# Mutating a helical minibinder against a bacterial cytoplasmic protein

Target, a bacterial cytoplasmic protein or one domain of it: MEKKVALFAFNGDPMCFVHVLLNALDMQTRGYNVKLVIEGSATRLIKTLAEPGAMFGELYQKVKQAGLIDAVCQACSAKMGTLQDAEAQGLPLNREMSGHPSMGHYRDEGYEIITF

Starting minibinder, 63 residues: SISEEEFGRIFDKYARFLAIEAGEAPAEELADAVLTEEDKRALEDNLDLYAKFFRLYMRRKNQ

Structure prediction before any mutation:
Amino acid sequence: MEKKVALFAFNGDPMCFVHVLLNALDMQTRGYNVKLVIEGSATRLIKTLAEPGAMFGELYQKVKQAGLIDAVCQACSAKMGTLQDAEAQGLPLNREMSGHPSMGHYRDEGYEIITF
Amino acid sequence: SISEEEFGRIFDKYARFLAIEAGEAPAEELADAVLTEEDKRALEDNLDLYAKFFRLYMRRKNQ
Repeated sequence: MEKKVALFAFNGDPMCFVHVLLNALDMQTRGYNVKLVIEGSATRLIKTLAEPGAMFGELYQKVKQAGLIDAVCQACSAKMGTLQDAEAQGLPLNREMSGHPSMGHYRDEGYEIITF
Repeated sequence: SISEEEFGRIFDKYARFLAIEAGEAPAEELADAVLTEEDKRALEDNLDLYAKFFRLYMRRKNQ
């Protein structure tokens, strides 16, 4: 039975976000179907981690190249000033639930929700 | 290969740097929180130790 998890990262503390990225990659290695959803104040980190020479920037690029980022909250990115960074990186901006990704959508698709 | 003790010191330096950036620690402490290029590589190259020390960090921060 395939394990399907949607990891919702709300916390903008870089130490917390790096740990979410590690879990996303580890779960993928274990054969899980993993979707990462970047939310809340964590949406500010898409700018920081994409900067040249950023610490943990290679880890962030690895997660992106693995196709794990399924949604970035559009409303939260606008609030944090990173909407253009998300667009420039080709990240999947999502606004389906009043400007935010919907946990209910992932539940309907059979994903367990894990919030960070 | 880095020892857990040496990694722990680097991890604590990184945590202090982030606290200063967030305004949670005095800016005058920045001289003691400057990460060398070697420090950054140690953090990036030892992600299993990172996960271990992150759990310790969260216990201290949010108990």

The site on the target comprises helical residues P14, M15, C16, V18, H19, L22, N23, D26, E58 and L59, with loop residues N11, D13, M55 and F56. The starting binder meets it through helices 1, 3 and 4 and the loop before helix 3.

All structures and outcomes here are computed predictions, judged at the interface, rather than measurements. Each trial is made from and compared with the parent sequence, the best design up to that point.

## Trial 1: F to D at position 54

This mutation is predicted to be damaging. In helix 4, binder F54 lies against target M15, C16 and H19, whereas the aspartate variant cannot be placed with confidence. A short, charged group is probably a poor substitute for a ring covering sulfur-containing side chains.

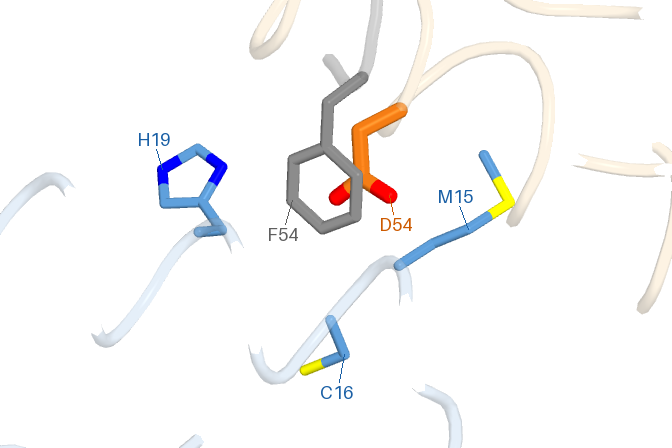
F to D at position 54 beside target M15, C16 and H19, with the old side chain gray, the new one orange and target residues blue. The close-ups each come from a single predicted structure, whose polar contacts are dashed; the text follows the consensus of the predictions, so the two can differ.

## Trial 2: L to Q at position 35

The glutamine variant scores below the parent sequence. Binder L35 reaches from the loop to target M55, and without it the pose becomes uncertain. Glutamine is similar in size, but its polar amide likely suits methionine less well.

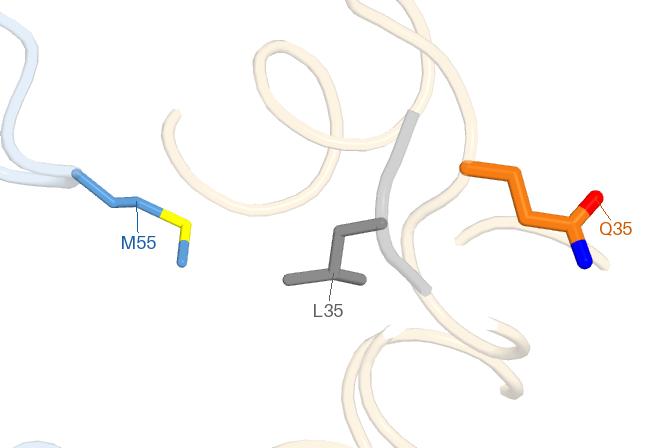
L to Q at position 35, overlaid on the parent pose near target M55.

## Trial 3: E to K at position 44

Predicted affinity falls. Binder E44, in helix 3, rests on target M55 and F56 and hydrogen-bonds to the F56 backbone. Lysine reverses the charge and cannot accept a hydrogen bond, but with no reliable pose for the variant, the cause remains open.

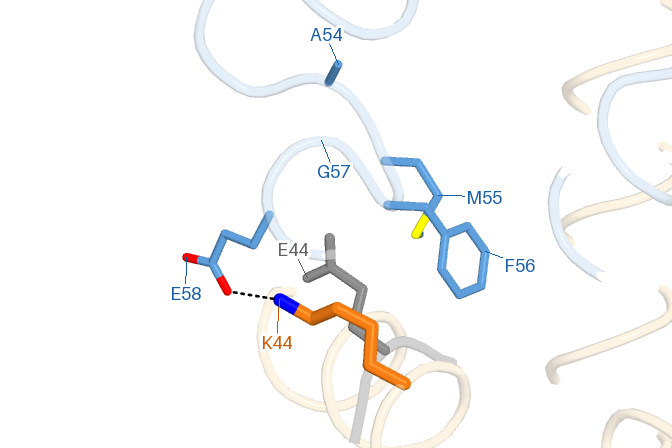
E to K at position 44 with target A54, M55, F56, G57 and E58.

## Trial 4: Y to Q at position 50

This change is predicted to be damaging. Binder Y50, in helix 4, hydrogen-bonds to the backbone of target M15 and touches V18 and F56. The variant has no dependable placement. Glutamine can also form hydrogen bonds, so tyrosine's reach and broad ring may be what it lacks.

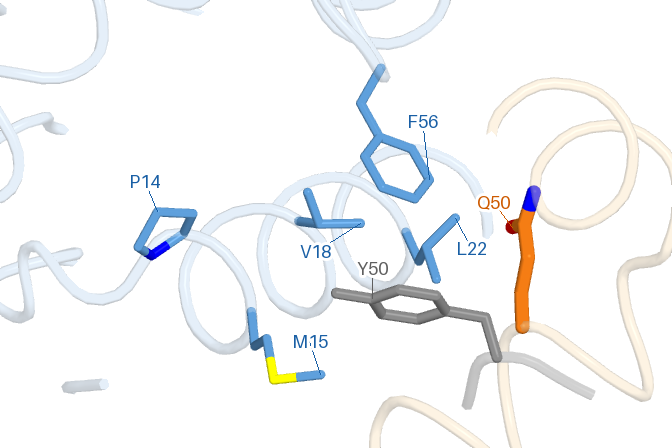
Y to Q at position 50, superimposed on the parent pose with target P14, M15, V18, L22 and F56.

## Trial 5: L to I at position 35 and E to R at position 44

The pair scores below the parent sequence. The modelled complex becomes uncertain once binder L35, which touches target M55, and E44, which touches M55 and F56, are replaced. Arginine repeats the charge reversal of trial 3, but isoleucine's different branching could also contribute.

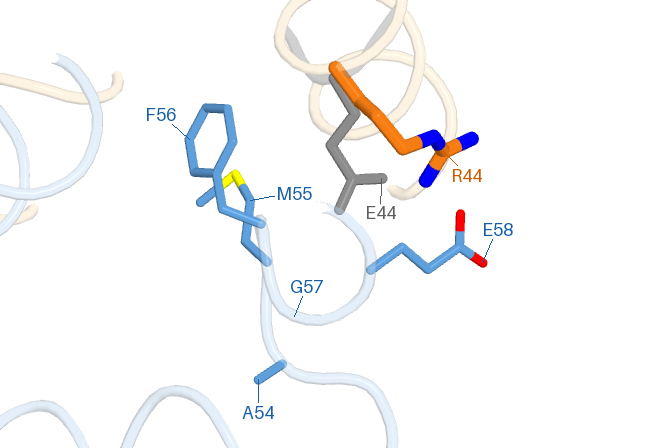
E to R at position 44, overlaid on the parent pose with target A54, M55, F56, G57 and E58.

## Trial 6: E to V at position 44

This mutation is predicted to be advantageous. Binder V44 keeps contact with target F56 while giving up glutamate's backbone hydrogen bond and its contact with M55. A small nonpolar group plausibly suits the aromatic ring, and the hydrogen bond appears dispensable. The V44 variant becomes the parent sequence.

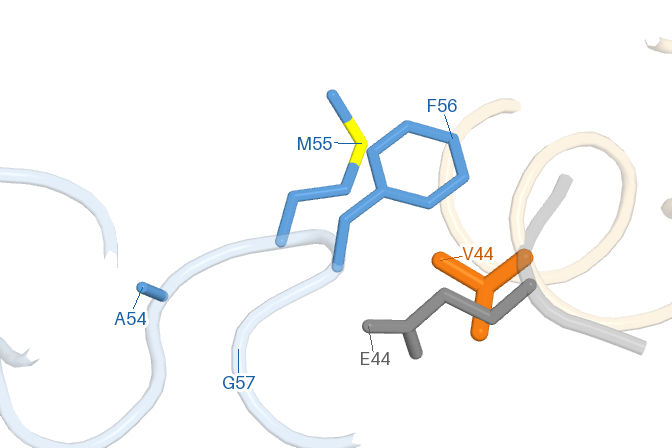
E to V at position 44 beside target A54, M55, F56 and G57.

## Trial 7: Y to V at position 50 and K to R at position 61

Predicted affinity falls sharply. In the parent sequence, binder Y50 bonds to the target M15 backbone and lies against M15, V18 and F56, while binder K61 only grazes target D13. No trustworthy pose emerges for the variant. Losing the ring and hydroxyl seems the likelier cause, although neither mutation is tested alone.

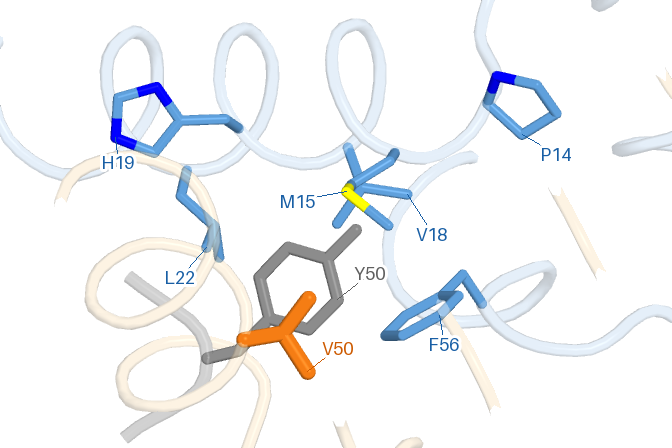
Y to V at position 50, set on the parent pose among target P14, M15, V18, H19, L22 and F56.

## Trial 8: F to L at position 54 and R to K at position 55

Together these score far above the parent sequence. Binder L54 covers target M15, C16 and H19, as phenylalanine does. Binder R55 only brushes H19, and K55 makes no lasting contact. Elsewhere, binder K40 gains contact with target F56, and binder M58 with target C16.

A smaller hydrophobic residue may let helix 4 settle more closely, but the credit cannot be divided between the mutations. Both are carried forward.

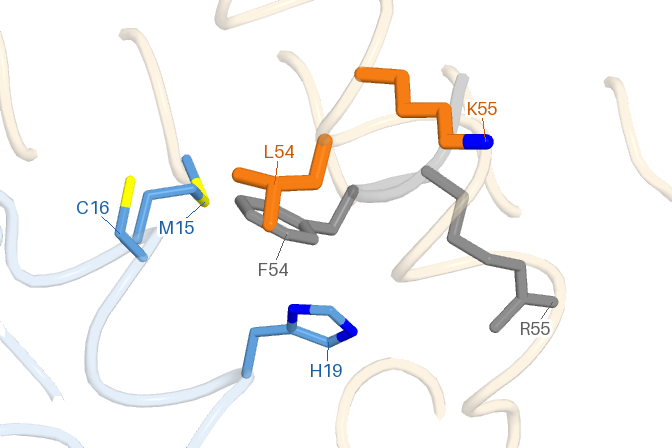
F to L at position 54 and R to K at position 55, with target M15, C16 and H19.

## Trial 9: V to E at position 44

Predicted affinity rises. Binder V44 now touches target L22 and F56, and glutamate does the same, while binder L35 gains contact with F56. This undoes trial 6, yet each step scores above its own parent sequence. The preference may depend on the intervening helix 4 mutations, though the contacts do not show why. E44 is kept.

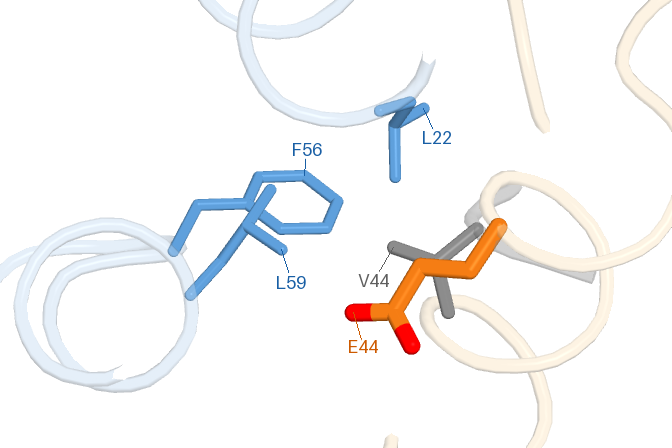
V to E at position 44 near target L22, F56 and L59.

## Trial 10: Y to R at position 50

Arginine is predicted to be severely damaging. Binder Y50 holds its hydrogen bond to the target M15 backbone and now sits against V18, H19 and L22. With arginine, the binder's position is unresolved. Length and hydrogen-bond donors seem insufficient, perhaps because this largely nonpolar patch favors a neutral ring.

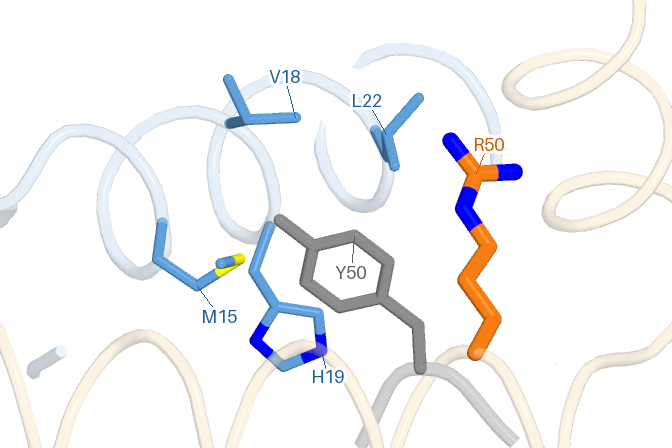
Y to R at position 50, overlaid on the parent pose with target M15, V18, H19 and L22.

## Trial 11: L to S at position 54 and Y to F at position 57

This variant scores far below the parent sequence. Binder S54 still touches target M15 and hydrogen-bonds to H19, but loses leucine's packing against C16 and H19. In the same helix, F57 keeps M15 but loses tyrosine's hydrogen bond and packing with target D13.

Contacts also shift further away. Binder E44 regains target M55 and the F56 backbone bond, and binder L47 gains F56. Meanwhile, binder F17 leaves M55, and binder L35 and K40 leave F56. The new contacts apparently fail to offset the losses, and either mutation could be responsible.

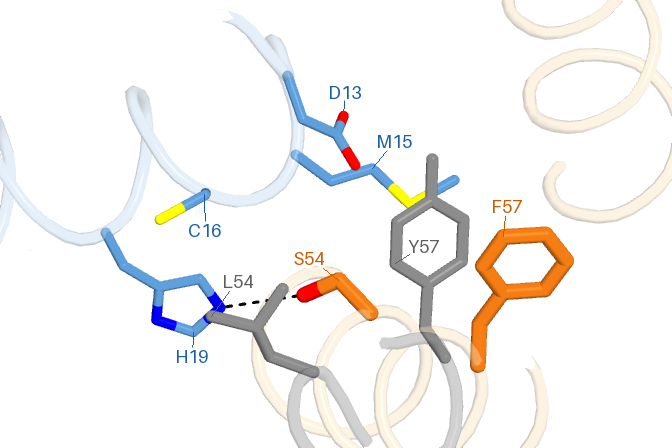
L to S at position 54 and Y to F at position 57, with target D13, M15, C16 and H19.

## Trial 12: A to E at position 51

This mutation is predicted to be tolerated, scoring about level with the parent sequence. Binder A51, in helix 4, scarcely reaches target H19. Glutamate leans on H19 and hydrogen-bonds to it and to N23, while binder L47 also gains N23. The cost of taking a carboxylate out of water may cancel these gains. The parent sequence retains alanine.

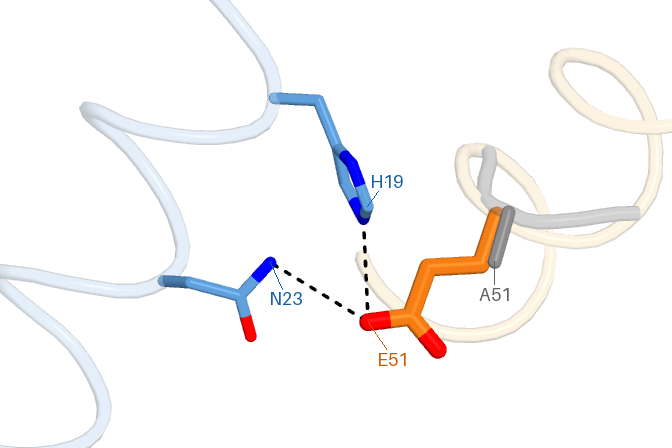
A to E at position 51 beside target H19 and N23.

## Trial 13: L to H at position 35 and Y to K at position 57

Predicted affinity falls steeply. Binder L35 touches target M55 and F56, and binder Y57 hydrogen-bonds to target D13 while resting on D13 and M15. The variant has no convincing pose. Lysine could in principle pair with D13, but both mutations put more polar groups against nonpolar residues, and their effects cannot be separated.

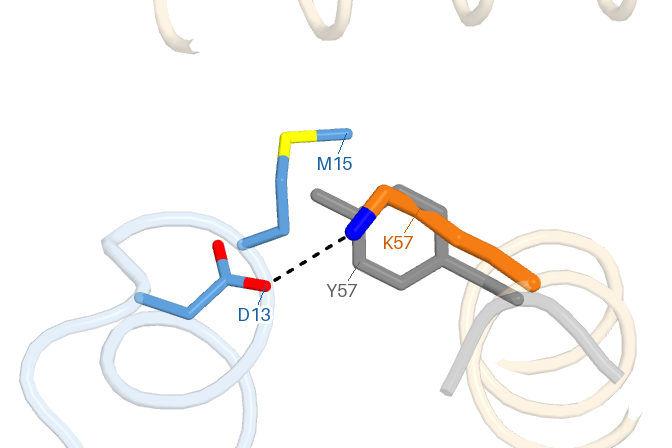
Y to K at position 57 with target D13 and M15.

## Trial 14: Y to L at position 57

Leucine is predicted to be highly damaging, and the complex is no longer modelled reliably. It could offer a nonpolar surface to target M15, but lacks the ring and the hydroxyl with which binder Y57 engages target D13. Hydrophobicity alone seems inadequate here.

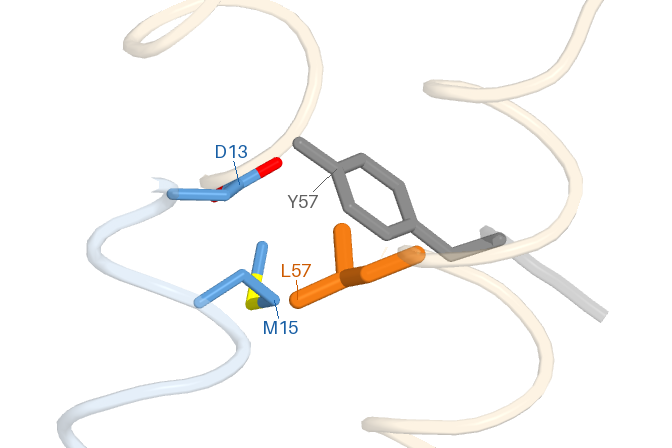
Y to L at position 57, superimposed on the parent pose near target D13 and M15.

## Trial 15: L to Y at position 18

The tyrosine variant scores far below the parent sequence. In helix 1, binder Y18 keeps leucine's contacts with target P14 and M15 and adds M55, and binder A15 gains target M15. However, binder L35 loses target F56, and binder Y57 no longer rests against target D13. The larger ring may be pushing other parts of the interface out of place.

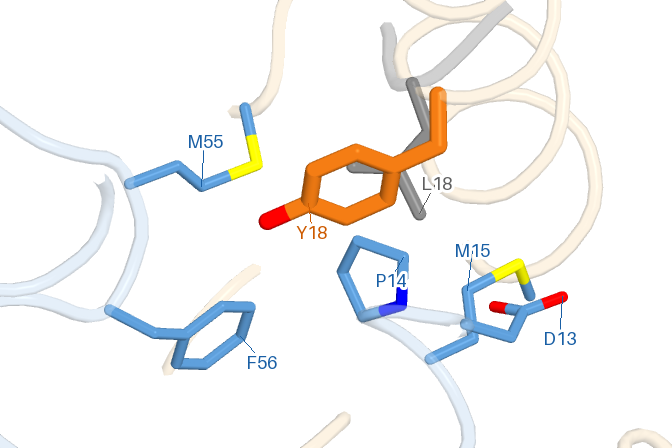
L to Y at position 18 among target D13, P14, M15, M55 and F56.

## Trial 16: L to H at position 54

Predicted affinity falls substantially. Binder L54 fits against target M15, C16 and H19, whereas histidine leaves the pose in doubt. Phenylalanine is accommodated here in earlier designs, so polarity is a likelier problem than size, consistent with the aspartate and serine variants.

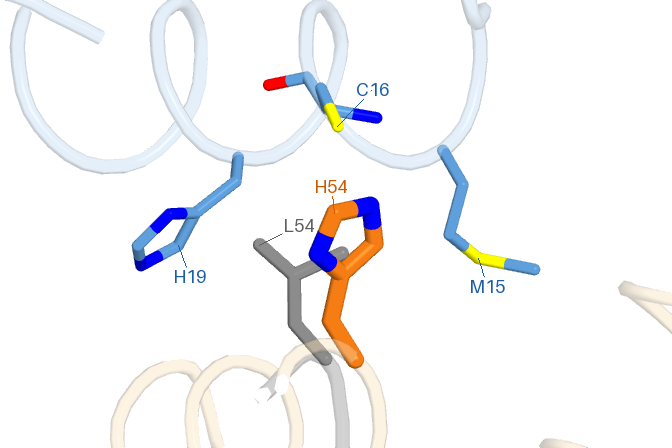
L to H at position 54, overlaid on the parent pose with target M15, C16 and H19.

## Trial 17: L to M at position 47

This mutation is predicted to be strongly damaging. Binder L47, in helix 4, contacts target L22 and D26, and the methionine variant cannot be docked with any certainty. Both side chains are hydrophobic, so leucine's compact branching may matter, but the contacts do not account for so large an effect.

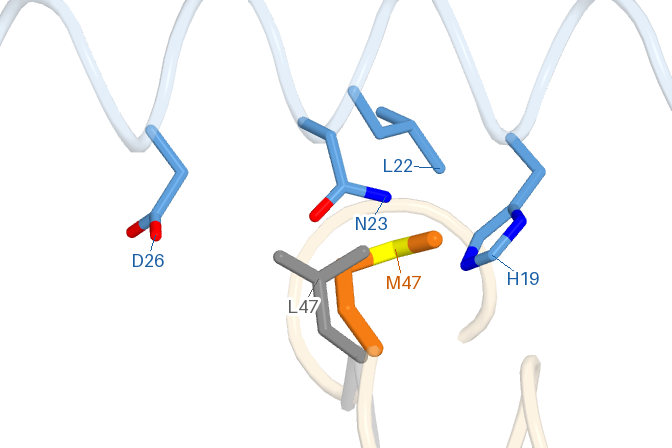
L to M at position 47, set on the parent pose with target H19, L22, N23 and D26.

## Trial 18: L to I at position 43

The isoleucine variant scores far below the parent sequence. Binder L43, in helix 3, lies against target F56, and its isomer gives no reliable placement. Branching next to the backbone suits helices less well and may spoil the fit against the ring.

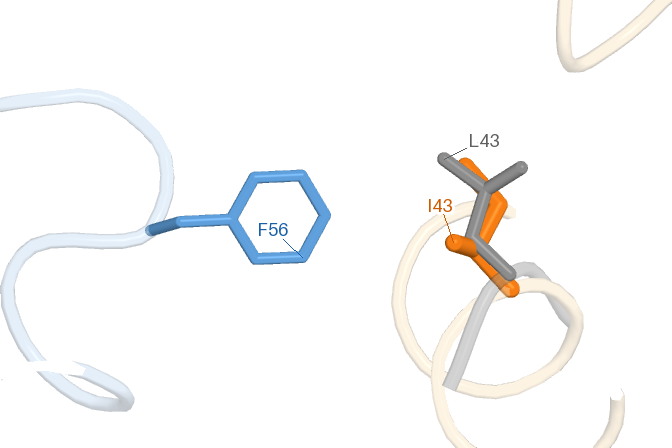
L to I at position 43, overlaid on the parent pose beside target F56.

## The best design and what the target favors

The best design comes from trial 9: SISEEEFGRIFDKYARFLAIEAGEAPAEELADAVLTEEDKRALEDNLDLYAKFLKLYMRRKNQ

It scores far above the starting binder, and its interface is predicted with confidence. With position 44 back to glutamate, it differs only by F to L at position 54 and R to K at position 55.

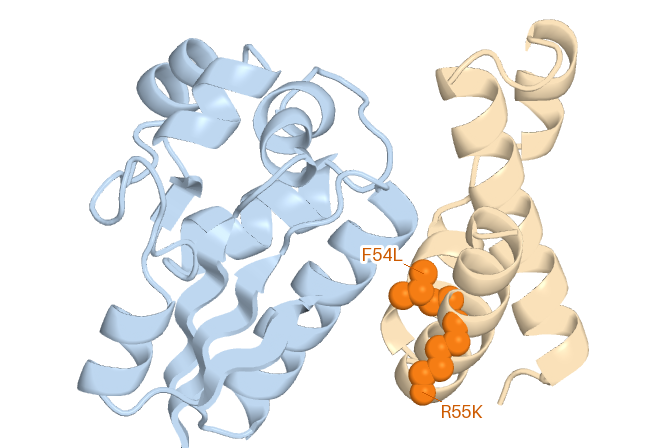
The final complex, with the target pale blue, the binder pale orange and side chains that differ from the start as orange spheres.

The predictions favor nonpolar cover around target M15, supplied by binder F11, Y14, L18 and L54, with binder M58 on target C16. They also favor tyrosine at binder positions 50 and 57, where a ring provides packing and a hydroxyl can reach the target M15 backbone or D13, respectively. Binder K61 adds a salt bridge to D13, though its contribution is not isolated.

Leucines are preferred at binder positions 35 and 43, by target M55 and F56, and at position 47, by target L22. Shape appears to count, since even isoleucine at 43 or methionine at 47 scores far lower. Position 44 accepts valine or glutamate, depending on context, and position 51 tolerates glutamate.

The predictions argue against polar residues at binder positions 35 and 54, positive charge at 44, a bulky ring at 18 and replacing the tyrosines at 50 and 57. Added contacts alone do not ensure higher predicted affinity, especially when they come at the expense of existing packing.